Client: The target is a DUF2188 domain-containing protein from Phyllobacterium: MTDSTTMIAVVAFDKDDAGVLFPAGEPQRFESEDQAVDAAKELASKHDGVIAWSRQAGPDEKSPPTILYKAGEAIDME

The starting design is an 81-residue minibinder: NPYAGSFVWRVRILVPHPRRPPRRYRLDFYEVGGEVYAEIELEEEGEEPVDEEERRKARRLIRNLRPVMRVVLEELREEAQ

Folding the sequences together gives this model.
């Protein structure tokens, strides 16, 4: 059994001309939850929505992500 | 459980419509046999059926979200090695 690794990421969203959400870029990874939350708050002022999450990764890990920060119009994750 | 043995990432999102308020949908992303699948279901209670315009926008949402889901799924696999 190898150690699980935590993935911490943020993605921002904008709406297209039909009002459909799309990601404003690839998810950005962070080394800490605090860094991710700070980045997400900054992105929230520039985009229609943002979500930051953390998740344990591993071969048998099936836990849902933990939402660190969410603002505006963004996807909800379970 | 139809998803036994595979990872499922569930996403909730509002799907817009030109003639009525946006409605909330549930998207389930999962992997079977190396392929990524998405299933969609209307979560809001209501009597209005899902029409073709709403289905078209839901499919567009799935396409828009697929790069994000691939990153999530690929990172989980890479870290599971």
């Amino acid at each position: 059994m190898t150690d699980s690794t935590t993935m911490i990421a943020v993605v921002a969203f904008d709406k297209d001309d039909a009002g459909v959400l799309f990601p404003a870029g690839e998810p950005q990874r962070f080394e800490s939850e605090d860094q991710a939350v700070d980045a997400a708050k900054e992105l929230a002022s520039k985009h229609d929505g943002v979500i930051a999450w953390s998740r344990q990764a591993g071969p048998d890990e099936k836990s849902p992500p933990t939402i660190l920060y969410k603002a505006g119009e963004a996807i909800d994750m379970e | 459980n139809p998803y036994a043995g595979s990872f499922v990432w569930r996403v909730r999102i509002l799907v817009p419509h030109p003639r009525r308020p946006p409605r909330r949908y549930r998207l389930d992303f999962y992997e079977v046999g190396g392929e990524v699948y998405a299933e969609i279901e209307l979560e809001e209670e209501g009597e209005e059926p899902v029409d073709e315009e709403e289905r078209r926008k839901a499919r567009r949402l799935i396409r828009n979200l697929r790069p994000v889901m691939r990153v999530v799924l690929e990172e989980l696999r890479e870290e599971a090695q």

Where do they meet?

Consultant: The binder's first strand pairs with the backbone of target D76 and E78, beside I75 and M77. Its helix runs across target V20, L21 and F22, past P27, to M7, R29 and A57. Every structure and binding outcome here is a prediction, with no measurement behind it.

Client: How does V71W/E79R alter the way the binder recognises the target?

Consultant: Predicted recognition improves, making this mutant the current lead. On the helix, V71 touches only target P27, while tryptophan also covers M7, A9, E26 and R29. Binder R79 trades contact with target A57 for T6 and M7, hydrogen bonding to the T6 backbone, but sits near the like charge of R29. The broader packing may outweigh that repulsion, though neither swap is tested alone.

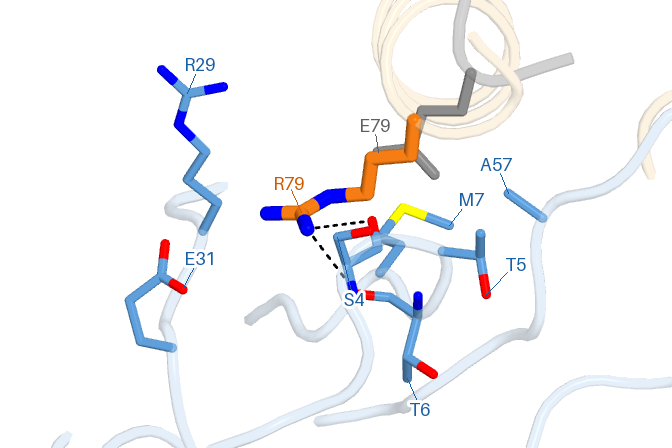
E79R beside target T5, T6, M7 and R29, with the old side chain gray, the new one orange and target residues blue. Throughout, dashed lines are the polar contacts of just the one model drawn; the discussion ignores those that don't recur across predictions.

Client: Is binding enhanced by R10L/L65Y?

Consultant: No, it is predicted to diminish, so the lead stays. Strand position 10 keeps its backbone bond to target E78. On the helix, Y65 meets target F13 and I75 as leucine does, and adds M77. A bulkier, more polar ring may suit that greasy patch poorly, but the contacts don't clearly explain the loss.

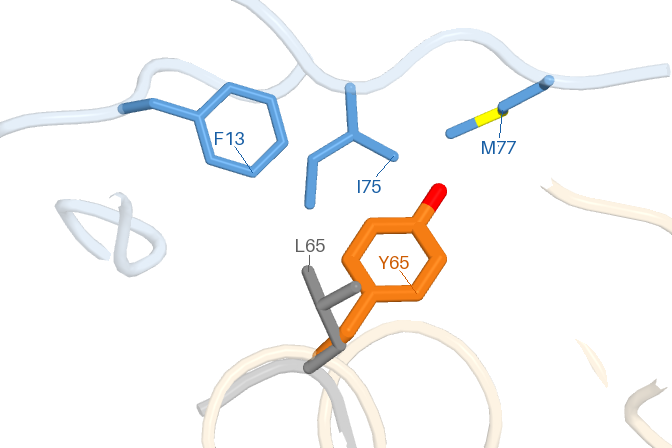
L65Y with target F13, I75 and M77.

Client: Rank I13V/R79L against the current lead: which binds more strongly?

Consultant: The mutant appears stronger in the predictions and becomes the lead. Strand position 13 makes little contact either way. L79 gives up the hydrogen bond to target T6 but nestles against T5, M7, R29 and A57. Replacing a repelling charge with a hydrophobic side chain plausibly helps, although I13V may contribute.

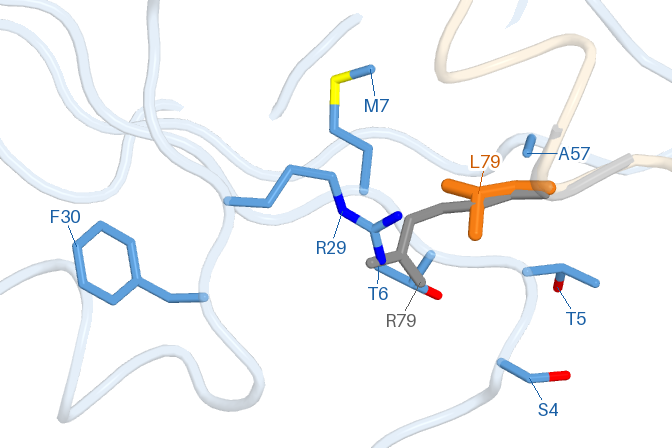
R79L among target T5, M7, R29 and A57.

Client: Which direction does affinity move with V72R?

Consultant: Sharply downward, as modelled. The helix's V72 rests against target M7. Arginine loses that contact and brings a positive charge close to target R55, so repulsion and lost packing probably combine. Valine stays.

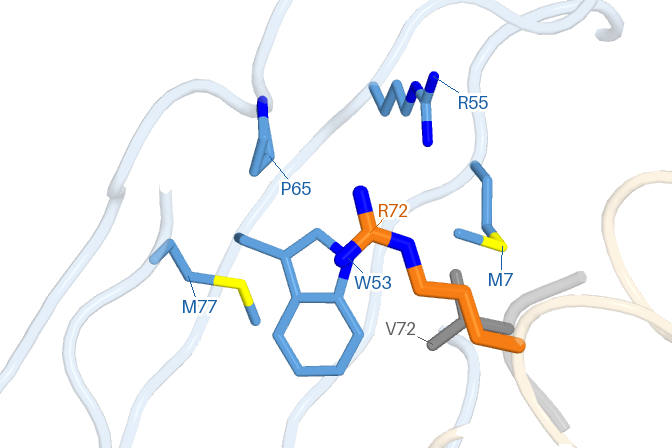
V72R with target M7, W53 and R55.

Client: We are deciding what to keep. Should L79N bind worse than the current lead?

Consultant: Yes, it is expected to bind worse. Asparagine hydrogen bonds to target R29 but forfeits leucine's packing against T5, M7, R29 and A57. The polar bond seems a poor exchange for hydrophobic coverage at this end of the helix, so keep leucine.

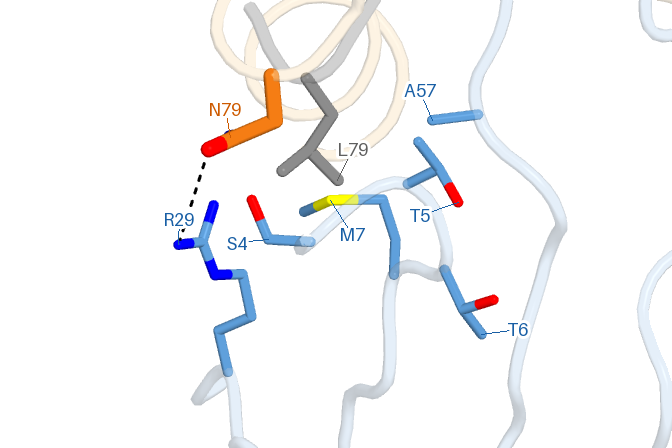
L79N near target T5, M7, R29 and A57.

Client: Tell me whether L61N/W71F affects binding.

Consultant: It seems to: predicted binding weakens, and the lead stands. L61 lies against target V20 and L21, which asparagine only grazes. F71 retains target P27 and R29 but lacks tryptophan's reach to M7, A9 and E26. Both swaps thin the helix's packing, so either could be responsible.

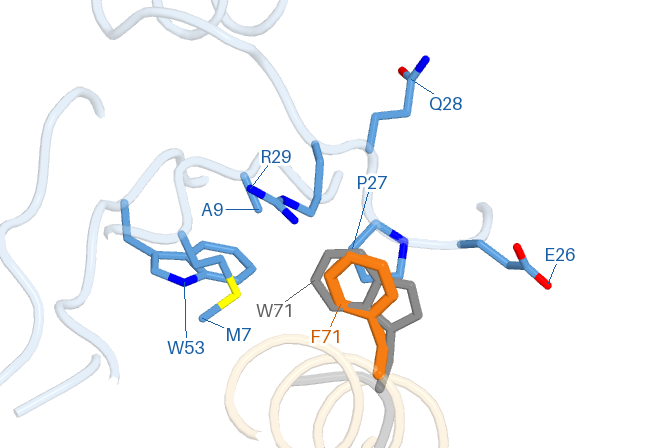
W71F with target M7, A9, E26, P27 and R29.

Client: How does K57V alter recognition?

Consultant: Computed recognition is essentially unchanged, so K57 is retained. This helix lysine contacts target V20 and hydrogen bonds to the A18 backbone, whereas valine merely brushes V20. Those contacts at the edge of the site apparently count for little.

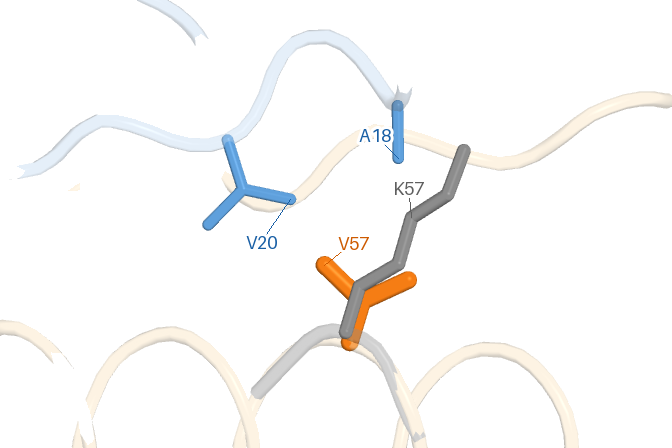
K57V beside target A18 and V20.

Client: Does R10N/M69L enhance binding?

Consultant: No, predicted binding is essentially unaltered, and neither swap is kept. N10 loses arginine's packing against target E78 but preserves the backbone bond, which needs no particular side chain. On the helix, M69 hardly reaches target I75 and leucine makes no lasting contact, so there seems little to lose.

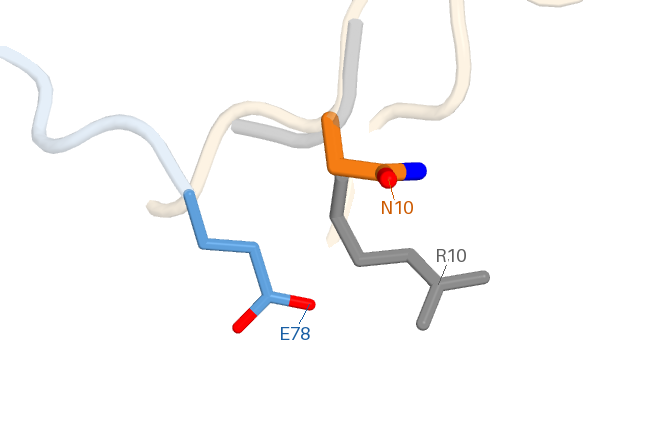
R10N next to target E78.

Client: Which binds more strongly, W9Q or the current lead?

Consultant: The mutant, by a large predicted margin, and it becomes the lead. On the strand, W9 sits against target W53, P65 and M77. Glutamine keeps the M77 contact and hydrogen bonds to target R55 and the E78 backbone. Its amide can both donate and accept hydrogen bonds, so it probably satisfies polar groups that the bulky ring leaves unpaired.

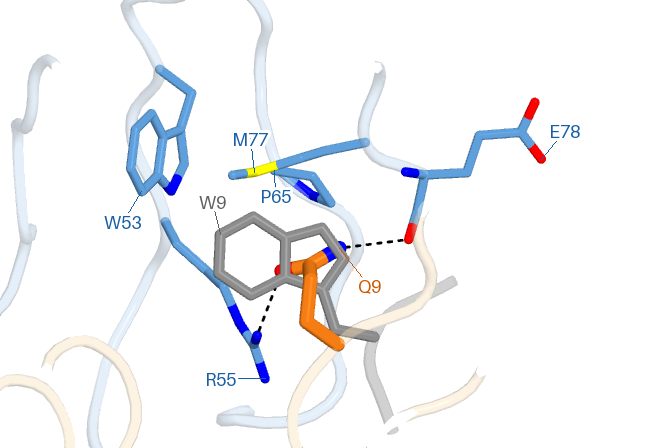
W9Q among target W53, R55, P65, M77 and E78.

Client: Which way does affinity move with R12K?

Consultant: Nowhere; computed affinity stays put, as does the lead. Lysine reproduces this strand arginine's backbone bond to target D76, along with its packing and salt bridge with E78. Either positive side chain appears to serve.

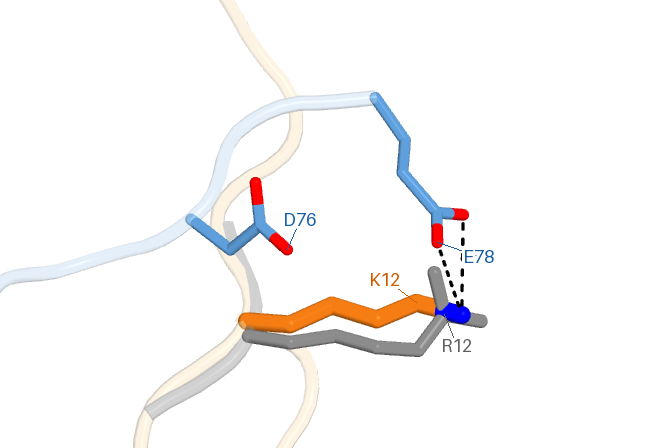
R12K with target D76 and E78.

Client: Should we expect Q9F/W71F to bind worse than the current lead?

Consultant: Yes, the prediction is far worse, so it is set aside. F9 touches target R55, P65 and M77 but cannot form glutamine's side-chain hydrogen bonds. F71 loses target A9, E26 and Q28. This fits a preference for a polar residue at binder position 9 and a larger ring at 71, though their shares cannot be separated.

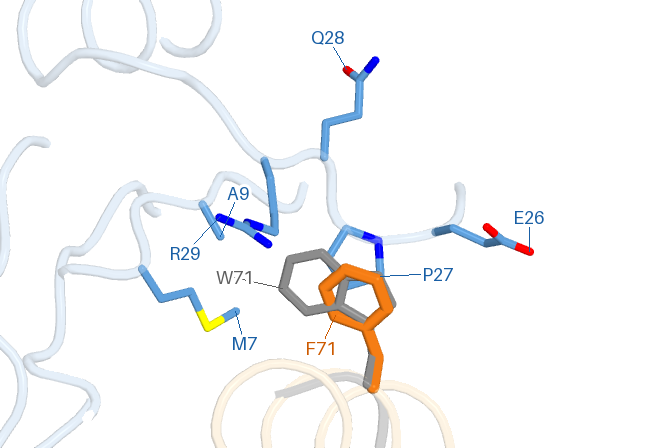
W71F beside target A9, E26, P27, Q28 and R29.

Client: Tell me whether L61W/W71I affects binding.

Consultant: It appears to: modelled binding weakens, and the lead holds. W61 keeps target V20 and L21 and reaches I75, while binder V13 loses its contact there. I71 holds only target E26 and P27, giving up A9, Q28 and R29. Reduced coverage at 71 is a plausible cause, as is crowding at 61.

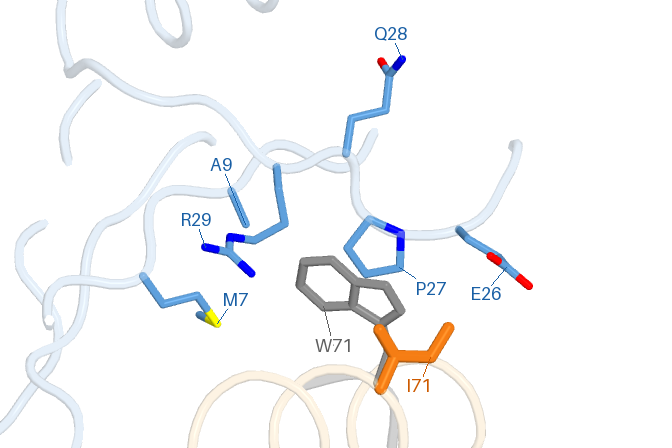
W71I with target A9, E26, P27, Q28 and R29.

Client: What does V11F do to recognition?

Consultant: Predicted recognition worsens, so valine stays. V11 sits on target I75, and phenylalanine adds M77, so those contacts don't explain the drop. Perhaps the ring fits awkwardly beside the paired backbones, whereas compact, beta-branched valine naturally suits a strand.

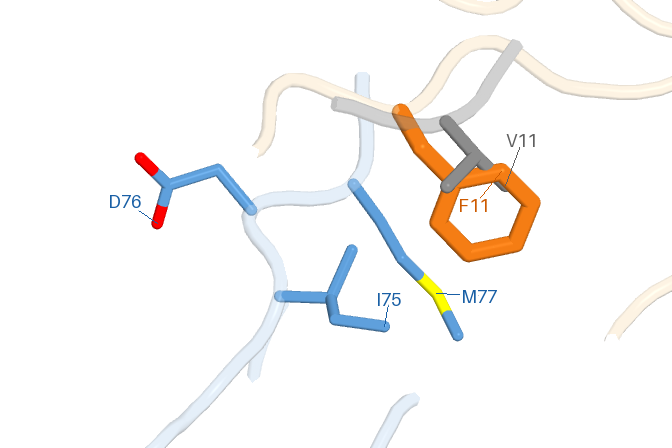
V11F near target I75, D76 and M77.

Client: Is binding enhanced by R12M?

Consultant: No, it is predicted to be essentially unaltered, and R12 remains. Methionine loses the salt bridge to target E78 but keeps the D76 backbone bond and lies along D76, M77 and E78. Either that packing compensates or the salt bridge contributes little.

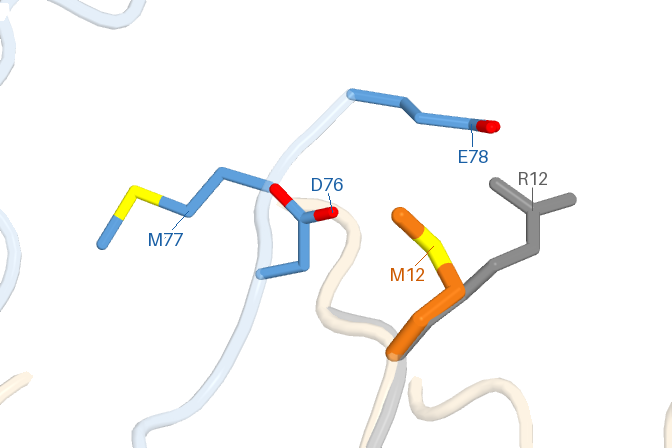
R12M alongside target D76, M77 and E78.

Client: Rank N64F against the current lead: which is stronger?

Consultant: Neither; they look equivalent in the predictions, so the lead is unchanged. The helix's N64 contacts target F22 and hydrogen bonds to the L21 backbone. Phenylalanine gives up that bond while covering V20, F22 and P23, apparently an even trade.

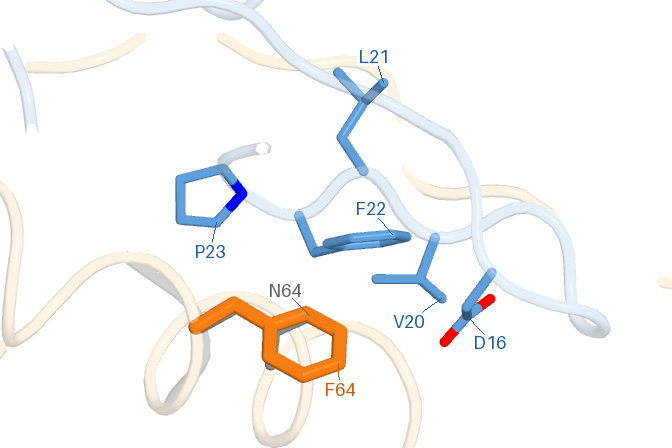
N64F with target V20, L21, F22 and P23.

Client: Which direction does affinity take with R10K/L61R?

Consultant: Steeply downward in the predictions, so neither swap is kept. In the lead, R10 pairs with target E78 and L61 covers target V20 and L21. The mutant cannot be placed reliably, leaving no new contacts to interpret. Since R10K is conservative, I suspect the charge introduced against that hydrophobic patch, but this is an inference.

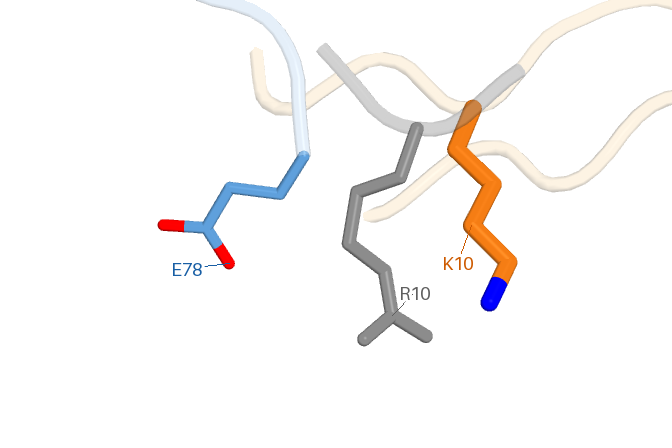
R10K near target E78, with the mutant laid onto the earlier design's pose.

Client: Should N64Y bind worse than the current lead?

Consultant: No, it is expected to bind about the same, and N64 stays. Tyrosine replaces the hydrogen bond to target L21 with one to D16, and rests against D16, V20, L21 and F22. As with phenylalanine, the position seems to accommodate a ring without profiting from it.

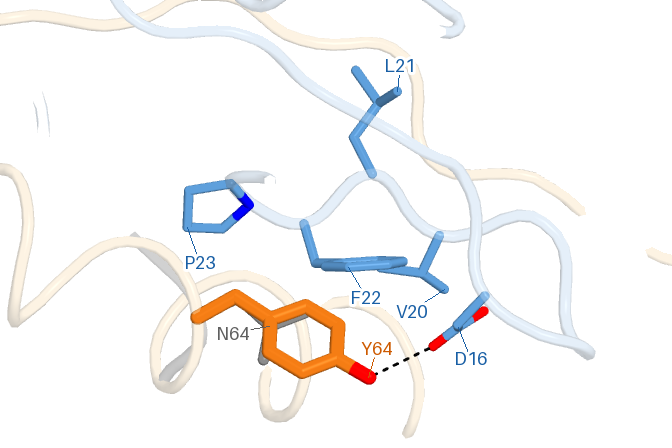
N64Y beside target D16, V20, L21 and F22.

Client: Does V11R/R12Y affect binding?

Consultant: It seems to: predicted binding weakens greatly. R11 still touches target I75 and adds M77. Y12 keeps the backbone bond to target D76 and replaces the E78 salt bridge with a hydrogen bond. Nearby, binder Q9 loses its hold on target M77 and E78. Because position 12 tolerates other swaps, a long, charged residue at 11 is the likelier disruption, though it is not tested alone.

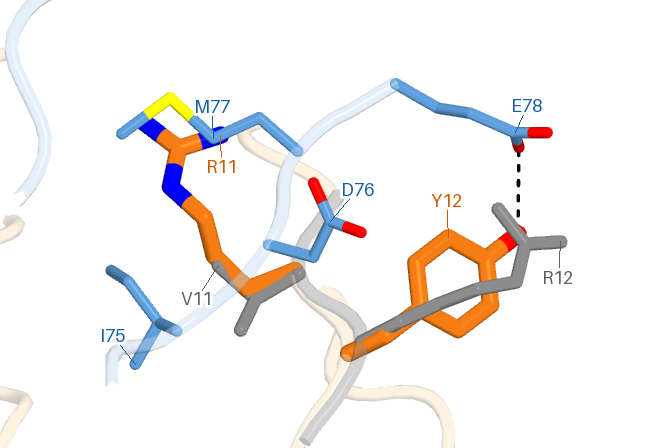
V11R/R12Y with target I75, D76, M77 and E78.

Client: Which design ranks best overall?

Consultant: The one carrying W9Q/I13V/V71W/E79L. It has a confidently modelled interface and is predicted to bind far better than the start: NPYAGSFVQRVRVLVPHPRRPPRRYRLDFYEVGGEVYAEIELEEEGEEPVDEEERRKARRLIRNLRPVMRWVLEELRELAQ

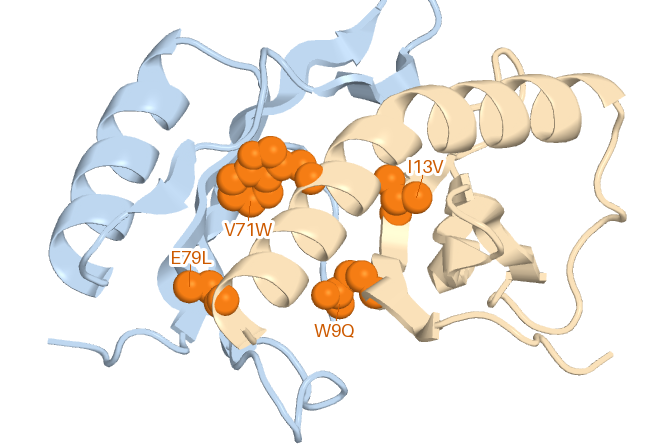
The whole final complex, with the target pale blue, the binder pale orange and side chains that differ from the start as orange spheres.

Client: What does this target want from a binder?

Consultant: The predictions favor a strand whose positions 10 and 12 pair with the backbone of target E78 and D76, with some freedom in their side chains. They favor glutamine at binder position 9, bonding to target R55 and E78, and compact valine at 11 against target I75.

Along the helix, they favor hydrophobic coverage: L61 on target V20 and L21, L65 on target F13 and I75, broad W71 across the target's P27 region, small V72, and L79 by target M7 and A57. The evidence for 61, 65 and 71 comes only from paired swaps. Binder positions 57 and 64 look more forgiving.

They argue against positive charge near target R55 or R29, charged or polar replacements for the helix's packing leucines, and large rings at binder positions 9 and 11. Extra contact alone does not ensure better predicted binding; the side chain has to suit the surface it meets.